# Fitting a Minibinder to an HTH LuxR-Type Domain-Containing Protein

The surface covered by this binder is helical and joins two distant stretches of its target, an HTH luxR-type domain-containing protein. It presents small alanines, leucines, tryptophans and positively charged arginines. All structures and outcomes described here come from computation, and none has been measured.

Target sequence: MRPSWFATPCSALARRVVAECGADVGLVGVPEPLPGSRPGSEGMVLRHWAGTRADLLHDVPVPAGLGLGGRALAERAPTWVPDYRAATTISHHYDAAVAAEDLYAMLTVPLMDGGTVHGVVYASLRTVVPFGDVRICAVGKLAAAATRALAGAAAWSREEPRPERPRWERPRPERPRSQVPRPTAPVPPLTRREHEVLRWAATGRTNPEIAAQLGLTCNTVTGYLKSAMHKLGVRNRTELALTAKESGLVS

Starting binder, 68 residues: LIGLTEADLDKMSKAELEDLVFDLAAGLSVGELAEVHRRSGPVVARAESPHETVKRQAMALIRYKRAR

Binder helix 2 lies against target Thr8, Arg15, Arg16 and a nonpolar patch around Leu13 and Leu142. Helix 3 runs past the target segment from Arg148 to Trp156, and helices 3 and 4 both meet target Trp5. Every swap is made in the binder, and each variant is compared with the template, the best design up to that point.

## 1. Variant H37R

His37, in binder helix 3, contacts target Trp5, Gly152, Ala153 and Trp156 and hydrogen-bonds to the Ala153 backbone. With arginine here, the modelled interface deteriorates sharply. Arg37 keeps only Trp5, and new contacts elsewhere with target Pro3 do not compensate. A long, charged side chain probably fits poorly in this largely nonpolar space.

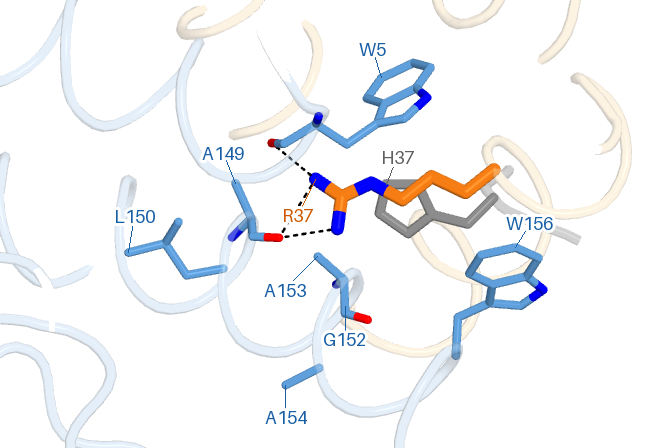
H37R beside target Trp5, Ala153 and Trp156, with the old side chain gray, the new one orange and target residues blue. Only one of the repeated predictions is pictured each time, with dashes for its possible hydrogen bonds; the text goes by what most predictions agree on, which may be fewer bonds.

## 2. Variant F22L + D23Q

In binder helix 2, Phe22 rests on target Ala12, Leu13, Arg16, Leu142, Ala145 and Ala146, while Asp23 forms a salt bridge with Arg16. The pair of swaps is predicted to impair binding severely. Leu22 reaches only the alanines, and neutral Gln23 merely grazes Arg16. Lost nonpolar coverage and lost charge pairing may both contribute.

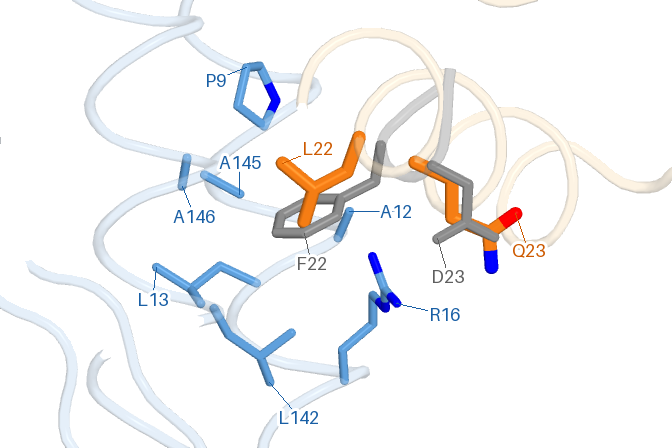
F22L + D23Q with target Leu13, Arg16, Leu142 and nearby alanines.

## 3. Variant R38P

Binder Arg38, in helix 3, lies against target Trp156. Proline comes out behind in the prediction. It still touches Trp156, but the pose shifts and binder His37 loses Trp5 and Ala153. Proline lacks the amide hydrogen that a helix needs, so it may distort this segment.

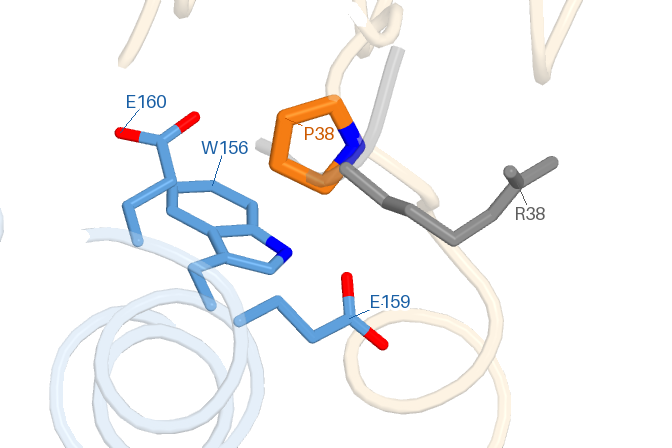
R38P near target Trp156, Glu159 and Glu160.

## 4. Variant A15R + E18K

Binder Ala15, in helix 2, touches target Arg15 and makes a backbone hydrogen bond with it. Binder Glu18 forms a salt bridge with that arginine, hydrogen-bonds to Ser11 and contacts Thr8. Predicted affinity decreases steeply, and no reliable binding arrangement emerges. Placing new positive charges beside an arginine suggests repulsion.

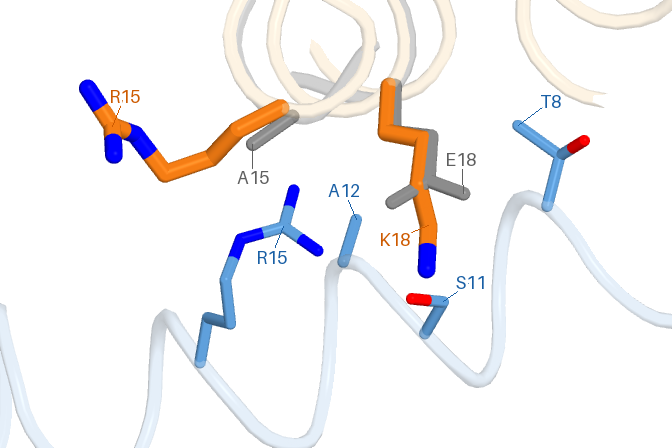
A15R + E18K laid onto the earlier design's pose, with target Thr8, Ser11 and Arg15.

## 5. Variant D19E + R38L

Asp19, in binder helix 2, forms salt bridges with target Arg15 and Arg16; binder Arg38 contacts Trp156. This variant falls far behind in the prediction. Glu19 preserves the bridges and Leu38 still meets Trp156, but binder Glu18 loses its bond to Ser11 and Phe22 loses Arg16. The longer acid may unsettle its neighbours, although the swaps cannot be judged separately.

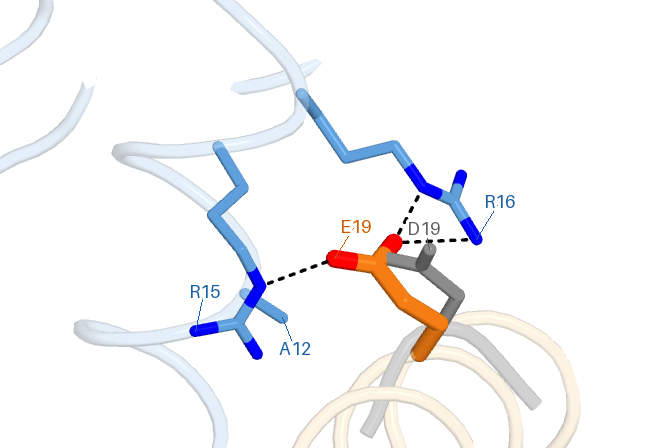
D19E with target Ala12, Arg15 and Arg16.

## 6. Variant A34N + V43F

In binder helix 3, Ala34 only brushes target Gly152, Ala155 and Trp156, and Val43 contacts Trp156. The modelled interface deteriorates. Asn34 gains contact with Ala155 and Trp156, including a hydrogen bond to the latter's backbone, while Phe43 leaves Trp156 for Pro3 and Ser4. An added hydrogen bond evidently does not guarantee a better design.

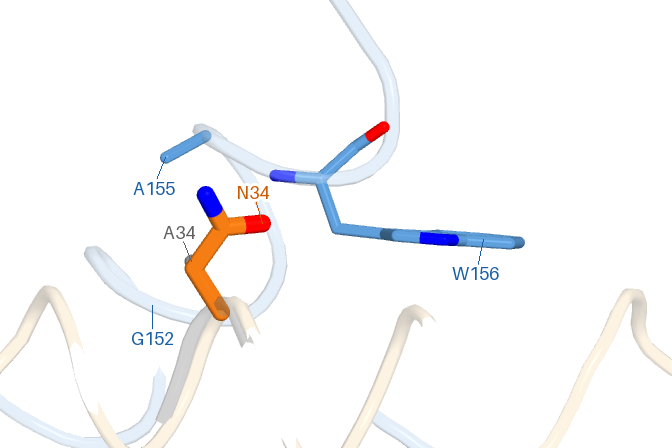
A34N with target Gly152, Ala155 and Trp156.

## 7. Variant E18F + F22H

Binder Glu18 pairs with target Ser11 and Arg15, and binder Phe22 covers the leucine and alanine patch. Predicted affinity drops greatly, and the binder cannot be placed with confidence. The likely cause is a mismatch at either site or both: a nonpolar ring faces the arginine and a polar ring faces the nonpolar patch.

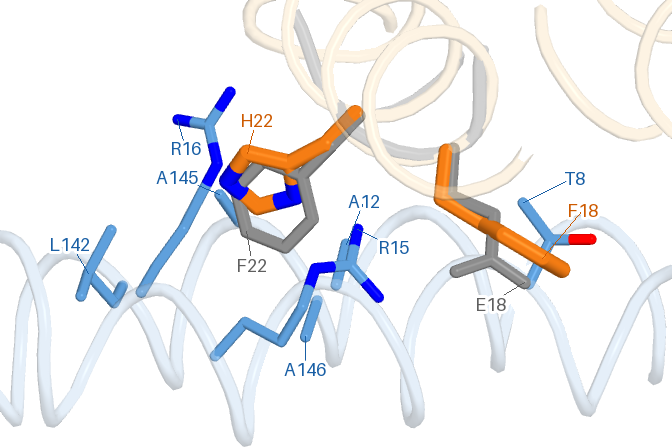
E18F + F22H laid onto the earlier design's pose, with target Arg15, Arg16 and Leu142.

## 8. Variant R38K + L61R

Binder Arg38 touches target Trp156, and Leu61, in helix 4, touches Trp5. These swaps are predicted to impair binding. Lys38 retains its contact, but Arg61 finds no stable partner. Binder Ala60 also loses Trp5, and His37 loses its hydrogen bond. Thinner nonpolar cover over Trp5 is one plausible explanation.

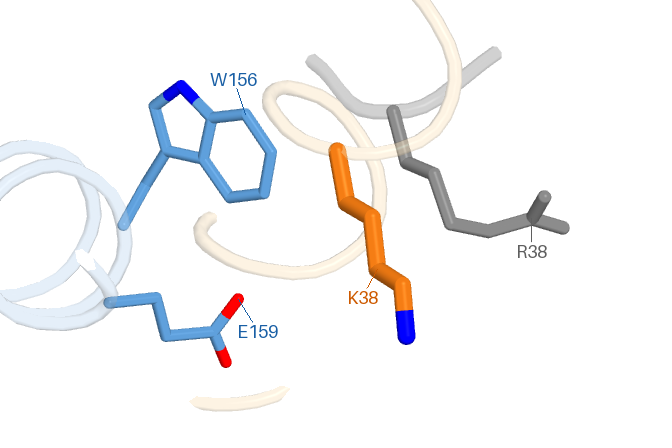
R38K with target Trp156 and Glu159.

## 9. Variant H37I

Binder His37 sits among target Trp5, Gly152, Ala153 and Trp156, with a hydrogen bond to the Ala153 backbone. With isoleucine, the modelled interface improves, and this variant becomes the template. Ile37 gives up the bond and Gly152 but holds both tryptophans and Ala153 and reaches Arg2; binder Leu33 gains Ala149. Given the arginine result, a compact nonpolar fit seems to matter more here than hydrogen bonding.

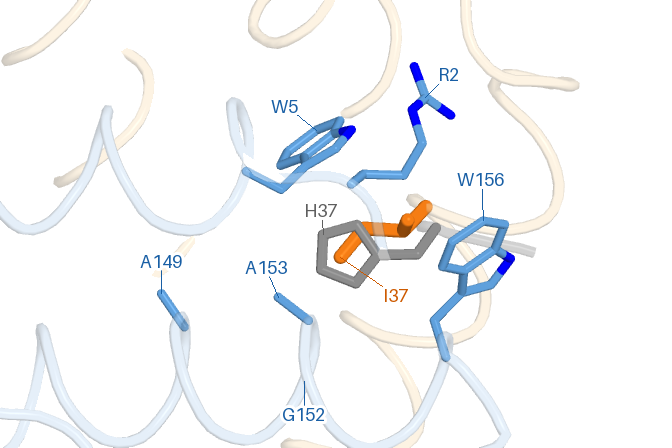
H37I with target Arg2, Trp5, Ala153 and Trp156.

## 10. Variant E18A + P42V

Binder Glu18 engages target Thr8, Ser11 and Arg15, whereas Pro42, in helix 3, scarcely reaches Arg2. Predicted affinity decreases. Val42 is just as marginal as the proline, and Ala18 loses both the salt bridge and the hydrogen bond. The missing carboxylate is the likelier cause, though it is not tested alone.

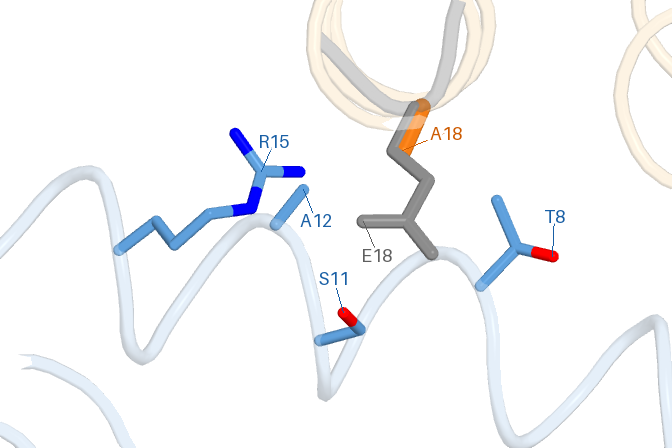
E18A with target Thr8, Ser11 and Arg15.

## 11. Variant G41Q + E48K

Gly41, in binder helix 3, makes a backbone hydrogen bond to target Arg2, and binder Glu48 lies in a loop without lasting target contact. The variant comes out ahead in the prediction, and both swaps enter the template. Gln41 hydrogen-bonds to Trp5 and leans on Trp156, while Lys48 stays clear of the target. Linking the tryptophans may explain the gain, but an indirect effect of Lys48 remains possible.

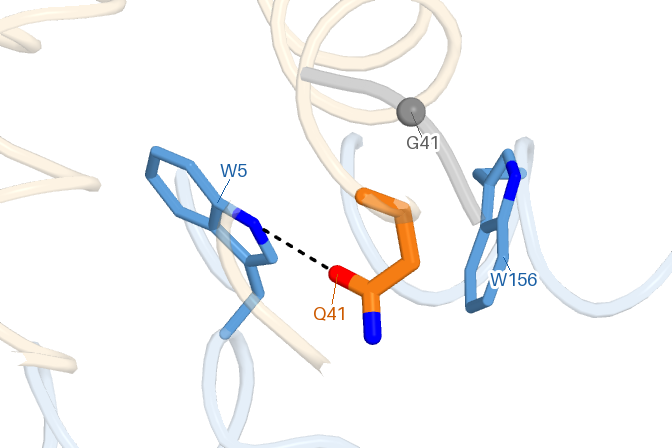
G41Q with target Trp5 and Trp156.

## 12. Variant I37S + V54H

Binder Ile37 contacts target Trp5, Ala153 and Trp156, and Val54, in helix 4, skims Thr8. The modelled interface deteriorates badly. Ser37 retains only Trp5, to which binder Gln41 no longer bonds. New hydrogen bonds from binder His54 to Thr8 and Ser40 to Trp5 do not rescue the variant. Serine is probably too small and polar to fill the space isoleucine leaves.

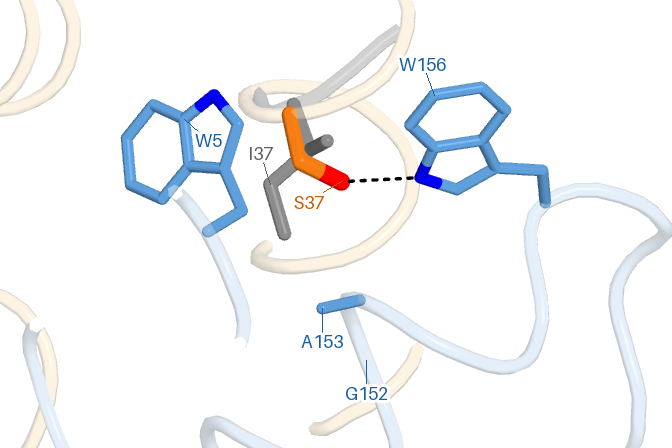
I37S with target Trp5, Ala153 and Trp156, the old binder laid onto the new pose.

## 13. Variant V36A + S40G

In binder helix 3, Val36 rests against target Trp5 and Ser40 just brushes it. Predicted affinity increases, so both swaps are carried forward. Neither smaller residue holds a steady target contact, but binder Leu33 gains Ala149 and Gly152, and Ala34 gains Ala155. Trimming these side chains may let the helix settle closer to the target.

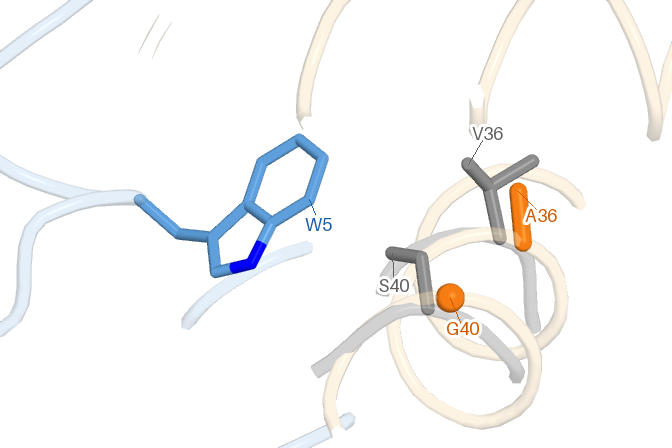
V36A + S40G beside target Trp5.

## 14. Variant A34M

Binder Ala34 now contacts target Ala155 and Trp156. Methionine leaves predicted affinity essentially unchanged, and the template keeps alanine. Met34 preserves those contacts and extends to Glu159. The position seems to have room for a longer side chain without rewarding it.

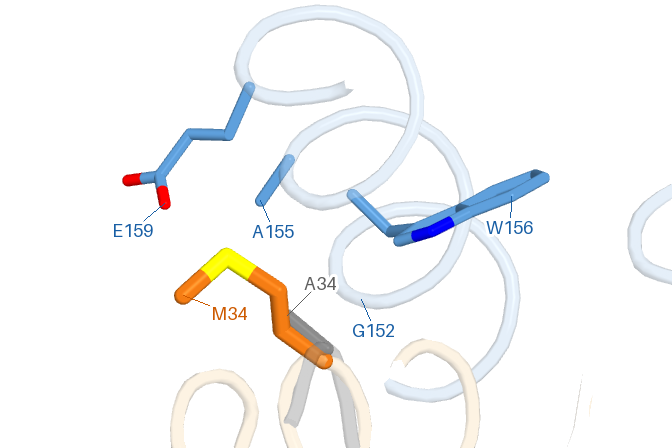
A34M with target Ala155, Trp156 and Glu159.

## 15. Variant A60V

Ala60, in binder helix 4, touches target Trp5. Valine finishes about level in the prediction and is not adopted. It meets the same tryptophan and gains no new partner, suggesting that either small nonpolar residue serves.

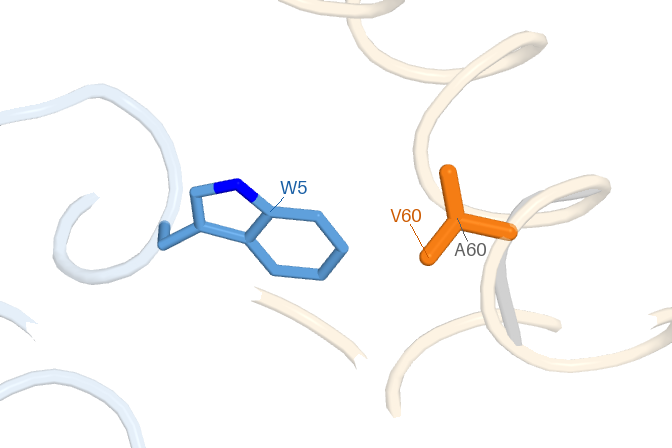
A60V with target Trp5, the old binder laid onto the new pose.

## 16. Variant D19I + F22L

In the current template, binder Asp19 forms a salt bridge with target Arg15 and touches Arg16, and Phe22 spans the nonpolar patch, now including Pro9. The swaps are predicted to impair binding greatly. Ile19 contacts Ala12 and Arg16 but cannot pair charges, and Leu22 keeps only Ala12 and Ala146. As in variant 2, an acid and the aromatic ring disappear together, and either loss could matter.

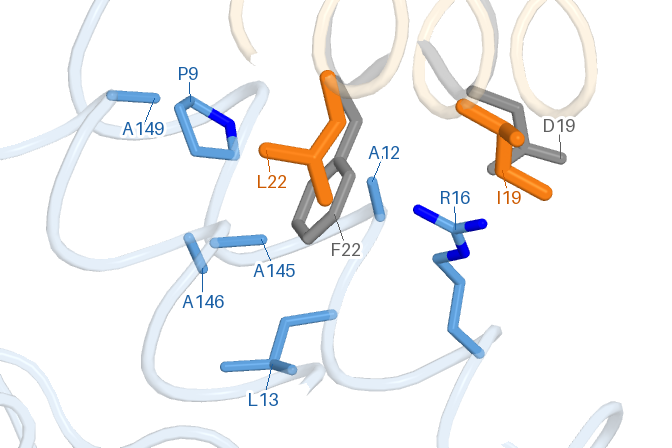
D19I + F22L with target Ala12, Leu13, Arg16 and Ala146.

## 17. Variant E18K + L33Y

Binder Glu18 pairs with target Arg15 and Ser11, while Leu33, in helix 3, fits against Ala149 and Gly152. This variant comes out far behind in the prediction, with no trustworthy placement on the target. Lysine may be repelled by Arg15, and tyrosine may be too bulky where the helices approach closely.

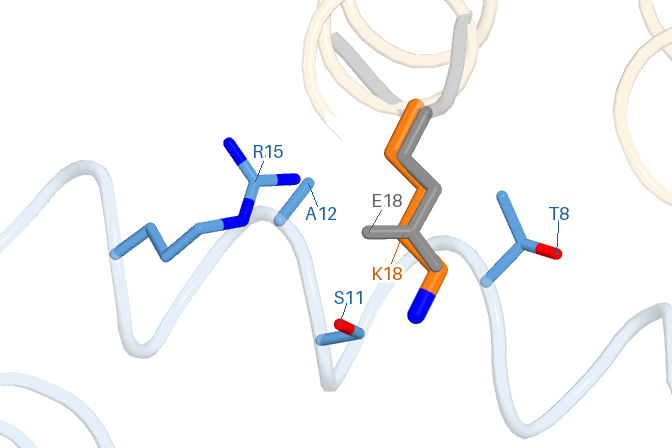
E18K laid onto the earlier design's pose, with target Thr8, Ser11 and Arg15.

## The resulting design

The best design is variant 13, which carries V36A + H37I + S40G + G41Q + E48K. It comes out far ahead of the starting binder in the prediction, and its interface is modelled with confidence.

Final binder sequence: LIGLTEADLDKMSKAELEDLVFDLAAGLSVGELAEAIRRGQPVVARAKSPHETVKRQAMALIRYKRAR

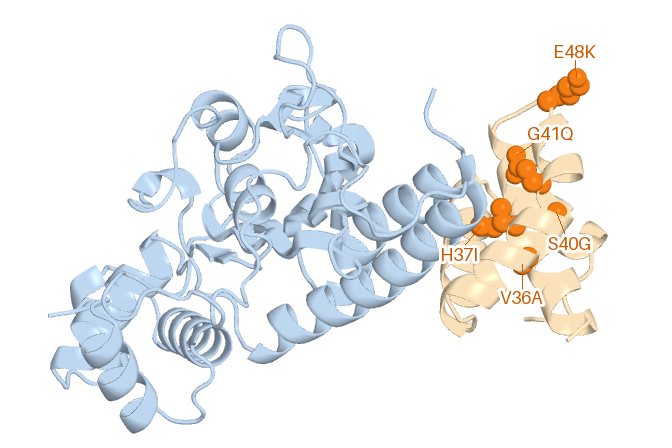
The final complex, with the target pale blue, the binder pale orange and the side chains that differ from the start as orange spheres.

## What this target wants from a binder

Along binder helix 2, the predictions favor acids at positions 18, 19 and 23, facing target Arg15 and Arg16, and phenylalanine at 22 across the patch around Leu13 and Leu142. These preferences are inferred from paired swaps and their contacts.

In helix 3, the clearest predicted preference is for compact, nonpolar isoleucine at 37, between target Trp5 and Trp156. The favored setting includes glutamine at 41, very small residues at 36 and 40, leucine at 33 and arginine at 38. In helix 4, Gln57 hydrogen-bonds to target Ser4 and Thr8, while nonpolar residues at 60 and 61 cover Trp5. Positions 34 and 60 tolerate somewhat larger nonpolar side chains without predicted gain.

The predictions disfavor arginine at 37 and proline at 38. With the caution due to paired swaps, they also argue against positive charge facing target Arg15, a smaller or more polar residue at 22, serine at 37 and a charged residue at 61.